The target is a bacterial protein annotated as a predicted transcriptional regulator.

Target sequence: MNDELAQVFGYESAEDYKRSMAEREELHTKSEKLYGKQPNEWPTITINWDYRPESQRYCFDGLSKSEFDEFYPNGLVLGHMPLKEFDRYLCHFSRRDGDELWKVGSQSKLAKMIVYLSEGKPITPPVIKPVENSEVIFQGGHHRYAVAKAIGLGEIPIYAYRESVDELNRFMNIRWA

Starting minibinder sequence: SEEEEAYAEAIALLELALERTKDKHDRPYIRRLIRMAKRGRAGPDPDDSVEELEFLTYVFIVYTFGPEFLALAR

A model of the two together, with the target as the first chain:
């Protein structure tokens, strides 16, 4: 890997690439022990939610600042809702009902999220969008939601598009900030 | 390979979705998924598996355009 090739893949330099790969490998190694484990076997998690406006782009798995500012010049709208109530409106494939915790999506990403959150690092709320039949889908935050649900979090923060607030209010009881 | 075909199919679906969508909020999300797919196919150490890409693409396409849209990339 040289600096030119690293920049094509979104790294600042070959050194940045090497550091990033070492961090990923360390997280991967720590996370392998958690595959398939139930929440009572997890390290203790207290989710440190990051509501700062400059962090909102991370709701989309690191959307660039310029893209975020172009498409969301007024930012996202923060709301809160009891997690059990929110769960009723989430599309079926995203809910992870019953024994689906480790069967839906990536086991590797879920395990890494558990480690990341157990280390107290900040995380942005999931982003929702309304769809037909009074349901919502995520446009970011599948794994942070999965952890929040698994540990029994009572209330979940959510982001929504400003233009979606009226539609969401027709079928959800969100406490907007 | 099966993996290479899955990435190519996902990219084709997502590029068609980008062309067809009327919801401005979908455009940056679709672009993100396309970058994820291209990075996974060609990148030195893809962070996301093809299974994760397929899952995210499937949910988005089915709930945004309907399941019939999945056939258009073939």
């Amino acid at each position: 890997m040289n600096d030119e090739l690293a920049q094509v893949f979104g790294y600042e330099s070959a050194e940045d690439y090497k550091r990033s790969m070492a961090e990923r490998e360390e997280l991967h190694t720590k996370s392998e022990k958690l595959y398939g484990k139930q929440p009572n076997e997890w390290p203790t998690i207290t989710i440190n939610w990051d509501y700062r406006p400059e962090s909102q782009r991370y709701c989309f798995d690191g959307l660039s600042k310029s893209e975020f500012d172009e498409f969301y010049p007024n930012g996202l709208v923060l709301g809160h809702m009891p997690l059990k109530e929110f769960d009723r409106y989430l599309c079926h494939f995203s809910r992870r009902d019953g024994d689906e915790l480790w069967k839906v999506g990536s086991q590797s990403k879920l395990a890494k999220m558990i480690v990341y959150l157990s280390e107290g690092k900040p995380i942005t709320p999931p982003v929702i969008k309304p769809v037909e039949n009074s349901e919502v889908i995520f446009q970011g935050g599948h794994h942070r939601y999965a952890v929040a649900k698994a540990i029994g979090l009572g209330e979940i923060p959510i982001y929504a598009y400003r233009e979606s607030v009226d539609e969401l209010n027709r079928f959800m009881n969100i406490r907007w900030a | 390979s099966e993996e290479e075909e899955a990435y190519a199919e996902a990219i084709a679906l997502l590029e068609l979705a980008l062309e067809r969508t009327k919801d401005k909020h979908d455009r940056p999300y679709i672009r993100r998924l396309i970058r994820m797919a291209k990075r996974g196919r060609a990148g030195p150490d893809p962070d996301d598996s093809v299974e994760e890409l397929e899952f995210l693409t499937y949910v988005f396409i089915v709930y945004t355009f309907g399941p019939e849209f999945l056939a258009l990339a073939r």

Nothing here is measured in an assay: all structures and effects on binding are a model's predictions.

## Variant 1: A42L

The starting design is the first parent. Its Ala42, in helix 2, only grazes the target's Phe9. What does A42L do to the interface?

Result: The modelled interface deteriorates sharply, and the parent is retained. The variant cannot be placed on the target with confidence, so its contacts are unknown. Leucine could suit an aromatic neighbor chemically, but there may be too little room for it here.

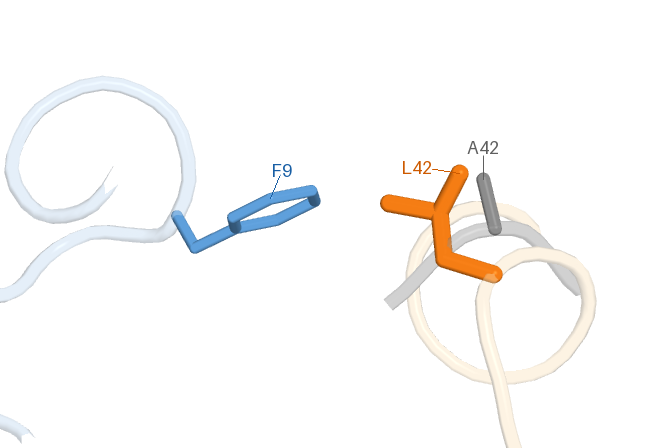
A42L laid onto the parent's pose near target Phe9, with the old side chain gray, the new one orange and the target's residues blue. Only one of the repeated predictions is pictured each time, with dashes for its possible hydrogen bonds; the text goes by what most predictions agree on, which may be fewer bonds.

## Variant 2: T64Y

Thr64, in binder helix 3, makes marginal contact with the target's Ile137. How does the design fare with T64Y?

Result: It ranks far worse, so threonine stays. The model finds no reliable binding arrangement, possibly because the large ring cannot fit between the helix and the target strand bearing Ile137.

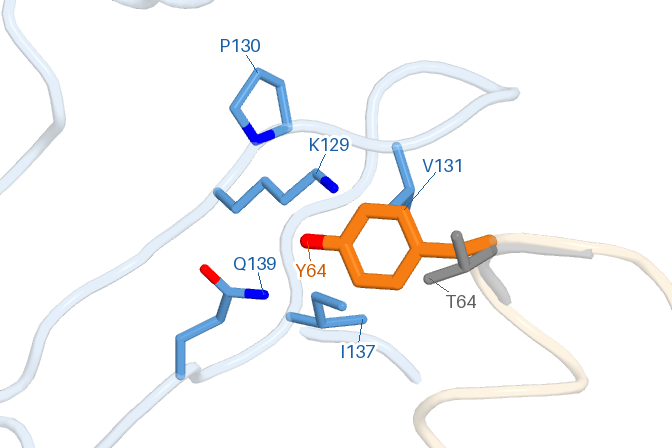
T64Y superimposed on the parent's pose, with target Lys129, Pro130, Val131, Ile137 and Gln139.

## Variant 3: P44V

Pro44 lies in a binder loop, against the target's Met1, Phe9 and Tyr17. What follows from P44V?

Result: The variant is a far better predicted binder and becomes the parent. Val44 keeps those packing partners and adds a backbone hydrogen bond to target Tyr17. Elsewhere, binder Ala42 settles against target Phe9, while binder Pro28 loses its packing with target Tyr72. Unlike proline, valine has a backbone NH and no ring restricting its backbone, so it probably lets the loop hydrogen-bond while preserving nonpolar contact.

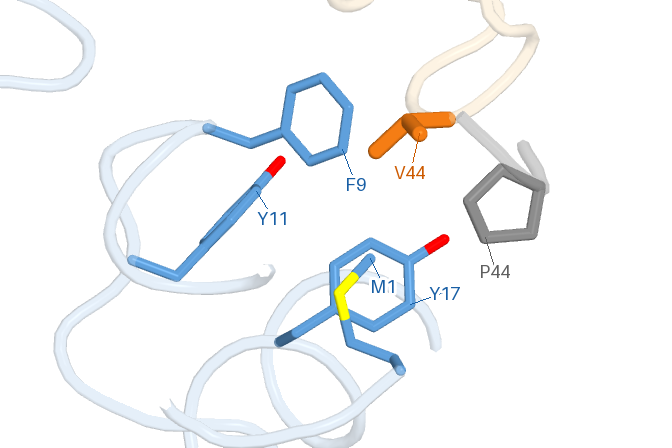
P44V beside target Met1, Phe9, Tyr11 and Tyr17.

## Variant 4: L16I

Leu16, in binder helix 1, has no lasting contact with the target. Does moving its side-chain branch with L16I matter?

Result: The ranking is about the same, and the parent stands. Ile16 also stays off the interface, which likely explains the tolerance. A salt bridge between binder Asp48 and target Lys109 disappears without evident cost.

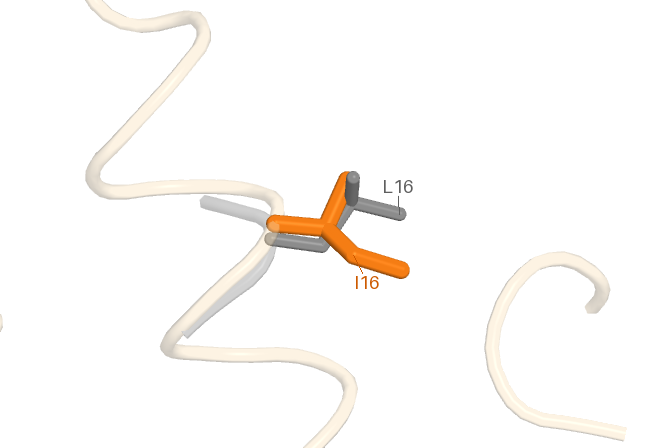
L16I, with no target residue near enough to draw.

## Variant 5: R41K

Arg41, in binder helix 2, does not consistently reach the target. How does the calculation treat R41K, which keeps the positive charge?

Result: It is neither favored nor disfavored, and is not adopted. Lys41 finds no steady partner either. Binder Pro28 regains target Tyr72, while binder Pro46 and Asp48 lose contact with target Arg24 and Lys109, respectively. These shifts may offset one another or simply matter little.

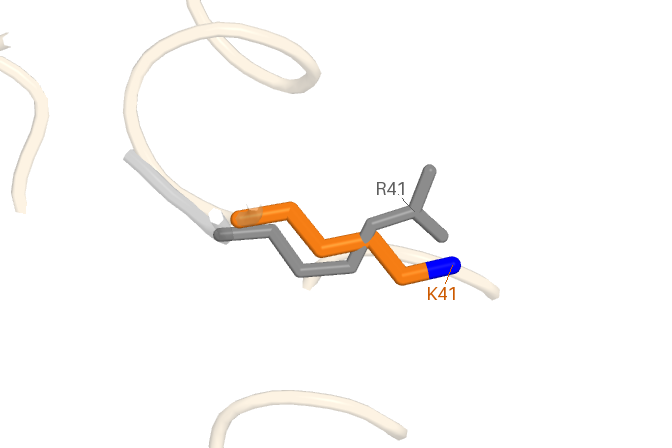
R41K, with no target residue within drawing range.

## Variant 6: T64N

Binder Thr64 in helix 3 just brushes the target's Ile137. What happens when T64N puts a small amide there?

Result: The variant is about level with the parent, which is kept. Asn64 hydrogen-bonds to target Lys129, while binder Asp48 loses its salt bridge to target Lys109. Since asparagine is tolerated and tyrosine is not, size seems to be the constraint here.

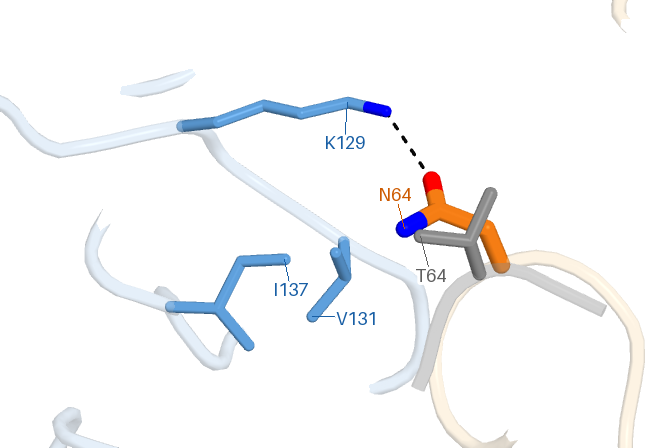
T64N near target Lys129, Val131 and Ile137.

## Variant 7: F60L

The binder's Phe60, in helix 3, lightly touches the target's Ile137 and Gln139. What is the effect of F60L?

Result: The variant is far inferior by the score, and phenylalanine stays. Leu60 makes no steady target contact. Binder Arg32, Pro46 and Asp47 lose packing against target Phe60, Arg24 and Lys109, respectively, although helix 2 gains contacts with target Phe71 and Tyr72. The binder's ring may fill space that holds its helices in position, a role its slight direct contacts would understate.

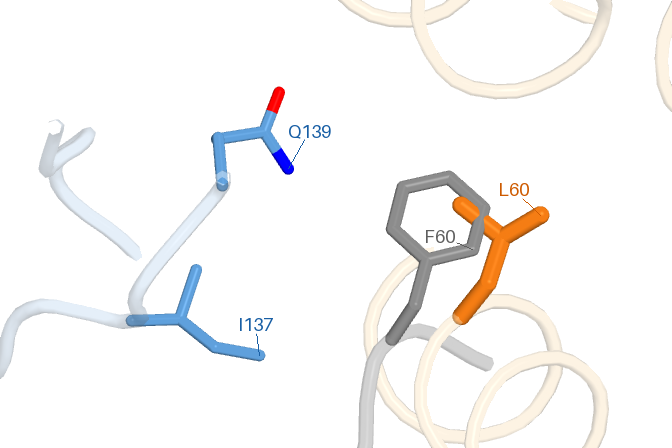
F60L next to target Ile137 and Gln139.

## Variant 8: D47R

Asp47, in a binder loop, rests against the target's Arg24, Lys109 and Lys112, forming salt bridges with Arg24 and Lys112. How does the charge reversal D47R rank?

Result: It ranks worse and is dropped. Arg47 lies along target Arg24, Glu25 and His28 and pairs with Glu25, but it also brings positive charge close to target Lys112. Binder His25, Ala42 and Pro46 lose packing too. The new salt bridge apparently cannot replace aspartate's match to this basic patch.

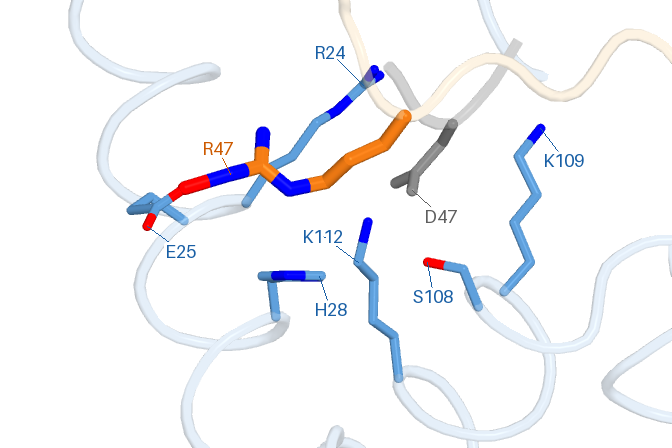
D47R among target Arg24, Glu25, His28, Lys109 and Lys112.

## Variant 9: D45Y

In the same binder loop, Asp45 hydrogen-bonds to the target's Tyr11 and forms a salt bridge with its Arg24. What comes of D45Y?

Result: The modelled interface is about as good as before, and the parent is unchanged. Tyr45 lies against target Met21 and Arg24. Binder Pro28 gains a contact, while binder Arg39, Asp47 and Phe55 lose some. Packing by the ring may roughly repay the lost polar bonds.

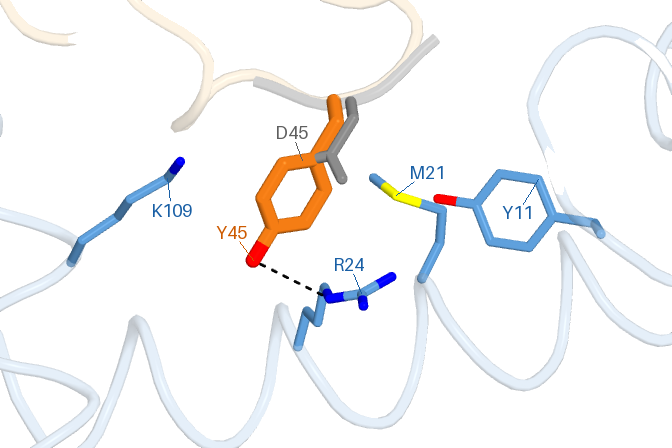
D45Y with target Tyr11, Met21, Arg24 and Lys109.

## Variant 10: R32M

Arg32, in binder helix 2, leans on the target's Phe60 and Leu63 and hydrogen-bonds to the backbone of its Asp61. Where does R32M leave the design?

Result: Predicted binding is essentially unchanged, so arginine remains. Met32 contacts target Phe60 and Asp61, and binder Arg35 gains a hydrogen bond to the backbone of target Val8, while binder His25, Ala42 and Asp48 lose contacts. A long, flexible side chain may matter more here than charge.

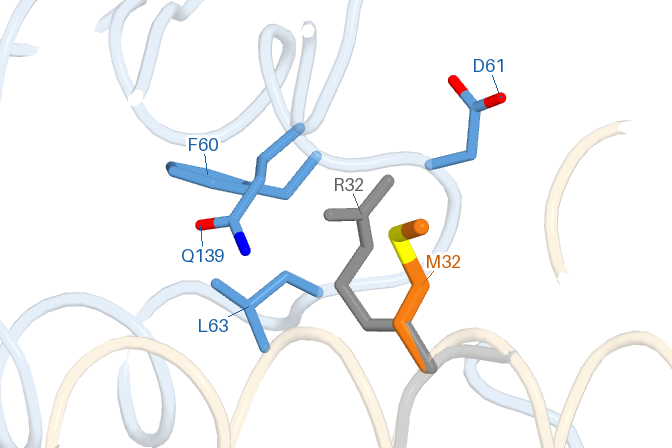
R32M beside target Phe60, Asp61, Leu63 and Gln139.

## Variant 11: F55Y

Phe55, in binder helix 3, sits among the target's Phe93, Val104, Gly105 and His142. What does adding a hydroxyl through F55Y do?

Result: The modelled interface improves, and F55Y joins P44V in the parent. Tyr55 hydrogen-bonds to target Ser94 and retains the ring's partners except Phe93. Binder His25, Pro46 and Asp47 give up some packing. The gain plausibly comes from reaching a polar partner while the ring stays largely seated.

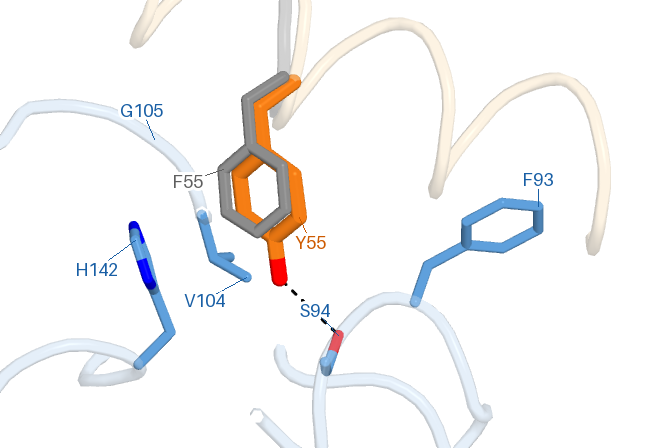
F55Y amid target Phe93, Ser94, Val104, Gly105 and His142.

## Variant 12: D26A

Asp26, in binder helix 2, forms a salt bridge with the target's Lys129 and a hydrogen bond with its Gln139. How does D26A compare with the parent?

Result: It is a much poorer predicted binder and is set aside. Ala26 has no lasting target contact. Binder Glu52 also lets go of target Ser106, and binder Arg32 of target Phe60, though binder Arg31 and Val59 gain packing. Alanine generally suits helices, but that probably cannot compensate for removing a carboxylate that anchors this one to the target's strands.

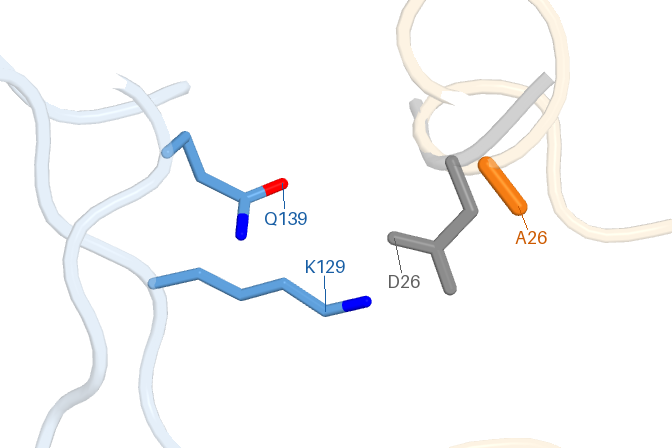
D26A facing target Lys129 and Gln139.

## Variant 13: A8D

Ala8, in binder helix 1, has no regular partner on the target. Does introducing a negative charge with A8D alter the ranking?

Result: The ranking hardly moves, and the parent is kept. Asp8 makes no steady target contact and the other contacts hold, presumably because the charge is remote from the interface.

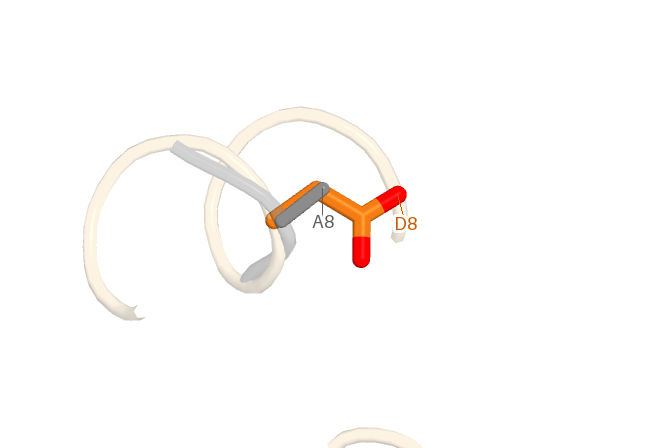
A8D, with no target residue close enough to show.

## Variant 14: V59N

Val59, in binder helix 3, rests on the target's Ile137. What does the calculation make of V59N?

Result: The substitution is strongly disfavored, and valine stays. Asn59 instead contacts target Phe93 and hydrogen-bonds to its backbone. Binder Arg32 rearranges its contacts, and binder Arg35 loses a hydrogen bond to the backbone of target Gly62. Stripping water from an amide in hydrophobic surroundings likely costs more than the new bond returns.

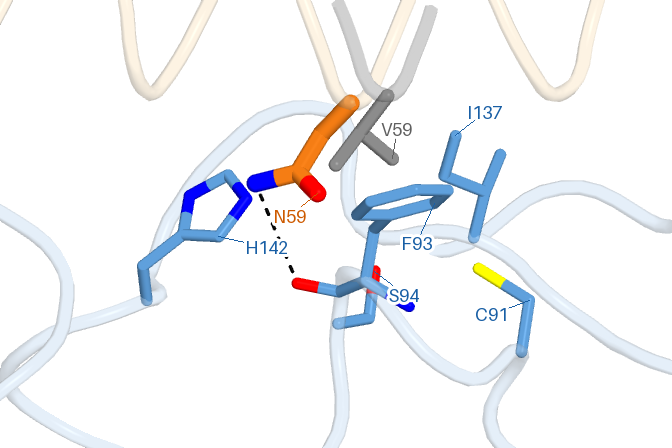
V59N with target Cys91, Phe93, Ser94, Ile137 and His142.

## Variant 15: P28V

Pro28, in binder helix 2, lies against the target's Phe71 and Tyr72. How does P28V fare?

Result: The variant is superior by the score and becomes the parent. Val28 keeps both aromatic partners and also reaches target Leu63. Nearby, binder His25 gains a hydrogen bond to target Tyr72 and packing against target Tyr72 and Lys129. Valine may fill this hydrophobic patch more fully, and removing proline may let the helix seat more closely.

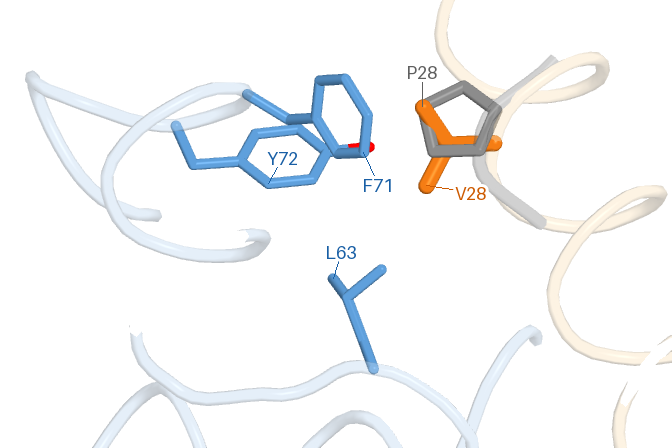
P28V against target Leu63, Phe71 and Tyr72.

## Variant 16: D23E

Asp23, in the binder loop before helix 2, forms a salt bridge with the target's Lys129. What happens when D23E lengthens the side chain?

Result: Variant and parent rank about equally, so aspartate is retained. Glu23 makes the same salt bridge, while binder Val44 loses contact with target Met1. The flexible lysine can probably accommodate either acid.

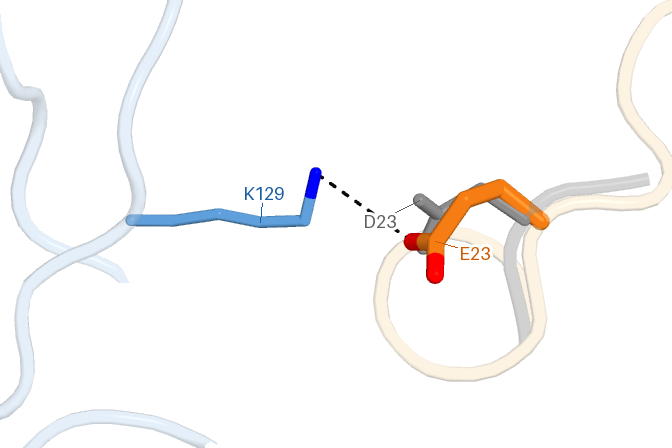
D23E next to target Lys129.

## The final design

The best design overall carries P44V, F55Y and P28V. It ranks far better than the start, and its interface is predicted with confidence.

Final sequence: SEEEEAYAEAIALLELALERTKDKHDRVYIRRLIRMAKRGRAGVDPDDSVEELEYLTYVFIVYTFGPEFLALAR

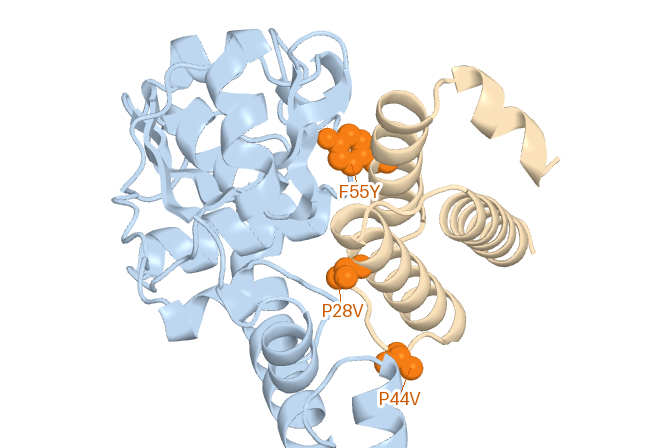
The final complex, with the target pale blue, the binder pale orange and the side chains from P28V, P44V and F55Y as orange spheres.

## What this target wants from a binder

The predictions favor compact hydrophobic side chains on separate target patches: binder Val28 on Leu63, Phe71 and Tyr72; binder Val44 on Met1, Phe9 and Tyr17; and binder Val59 on Ile137. At 28 and 44, valine is preferred to proline. They also favor aromatics in binder helix 3, with Tyr55 reaching target Ser94 and phenylalanine kept at 60.

Acids are favored at binder position 26, facing target Lys129 and Gln139, and at 47, facing target Arg24 and Lys112. Either acid serves at binder position 23. Binder His25, Arg35, Arg39, Glu52 and Tyr63 also make extensive modelled contacts, though no variant tests them.

The calculations disfavor leucine at binder position 42, a bulky ring at 64, a polar amide at 59, a positive charge at 47, and loss of the acid at 26 or the ring at 60. The substitutions tried at 8, 16, 32, 41 and 45 make little difference. A new hydrogen bond or salt bridge is not enough by itself: the favored substitutions keep most of their existing packing while adding a contact that suits the neighboring target surface.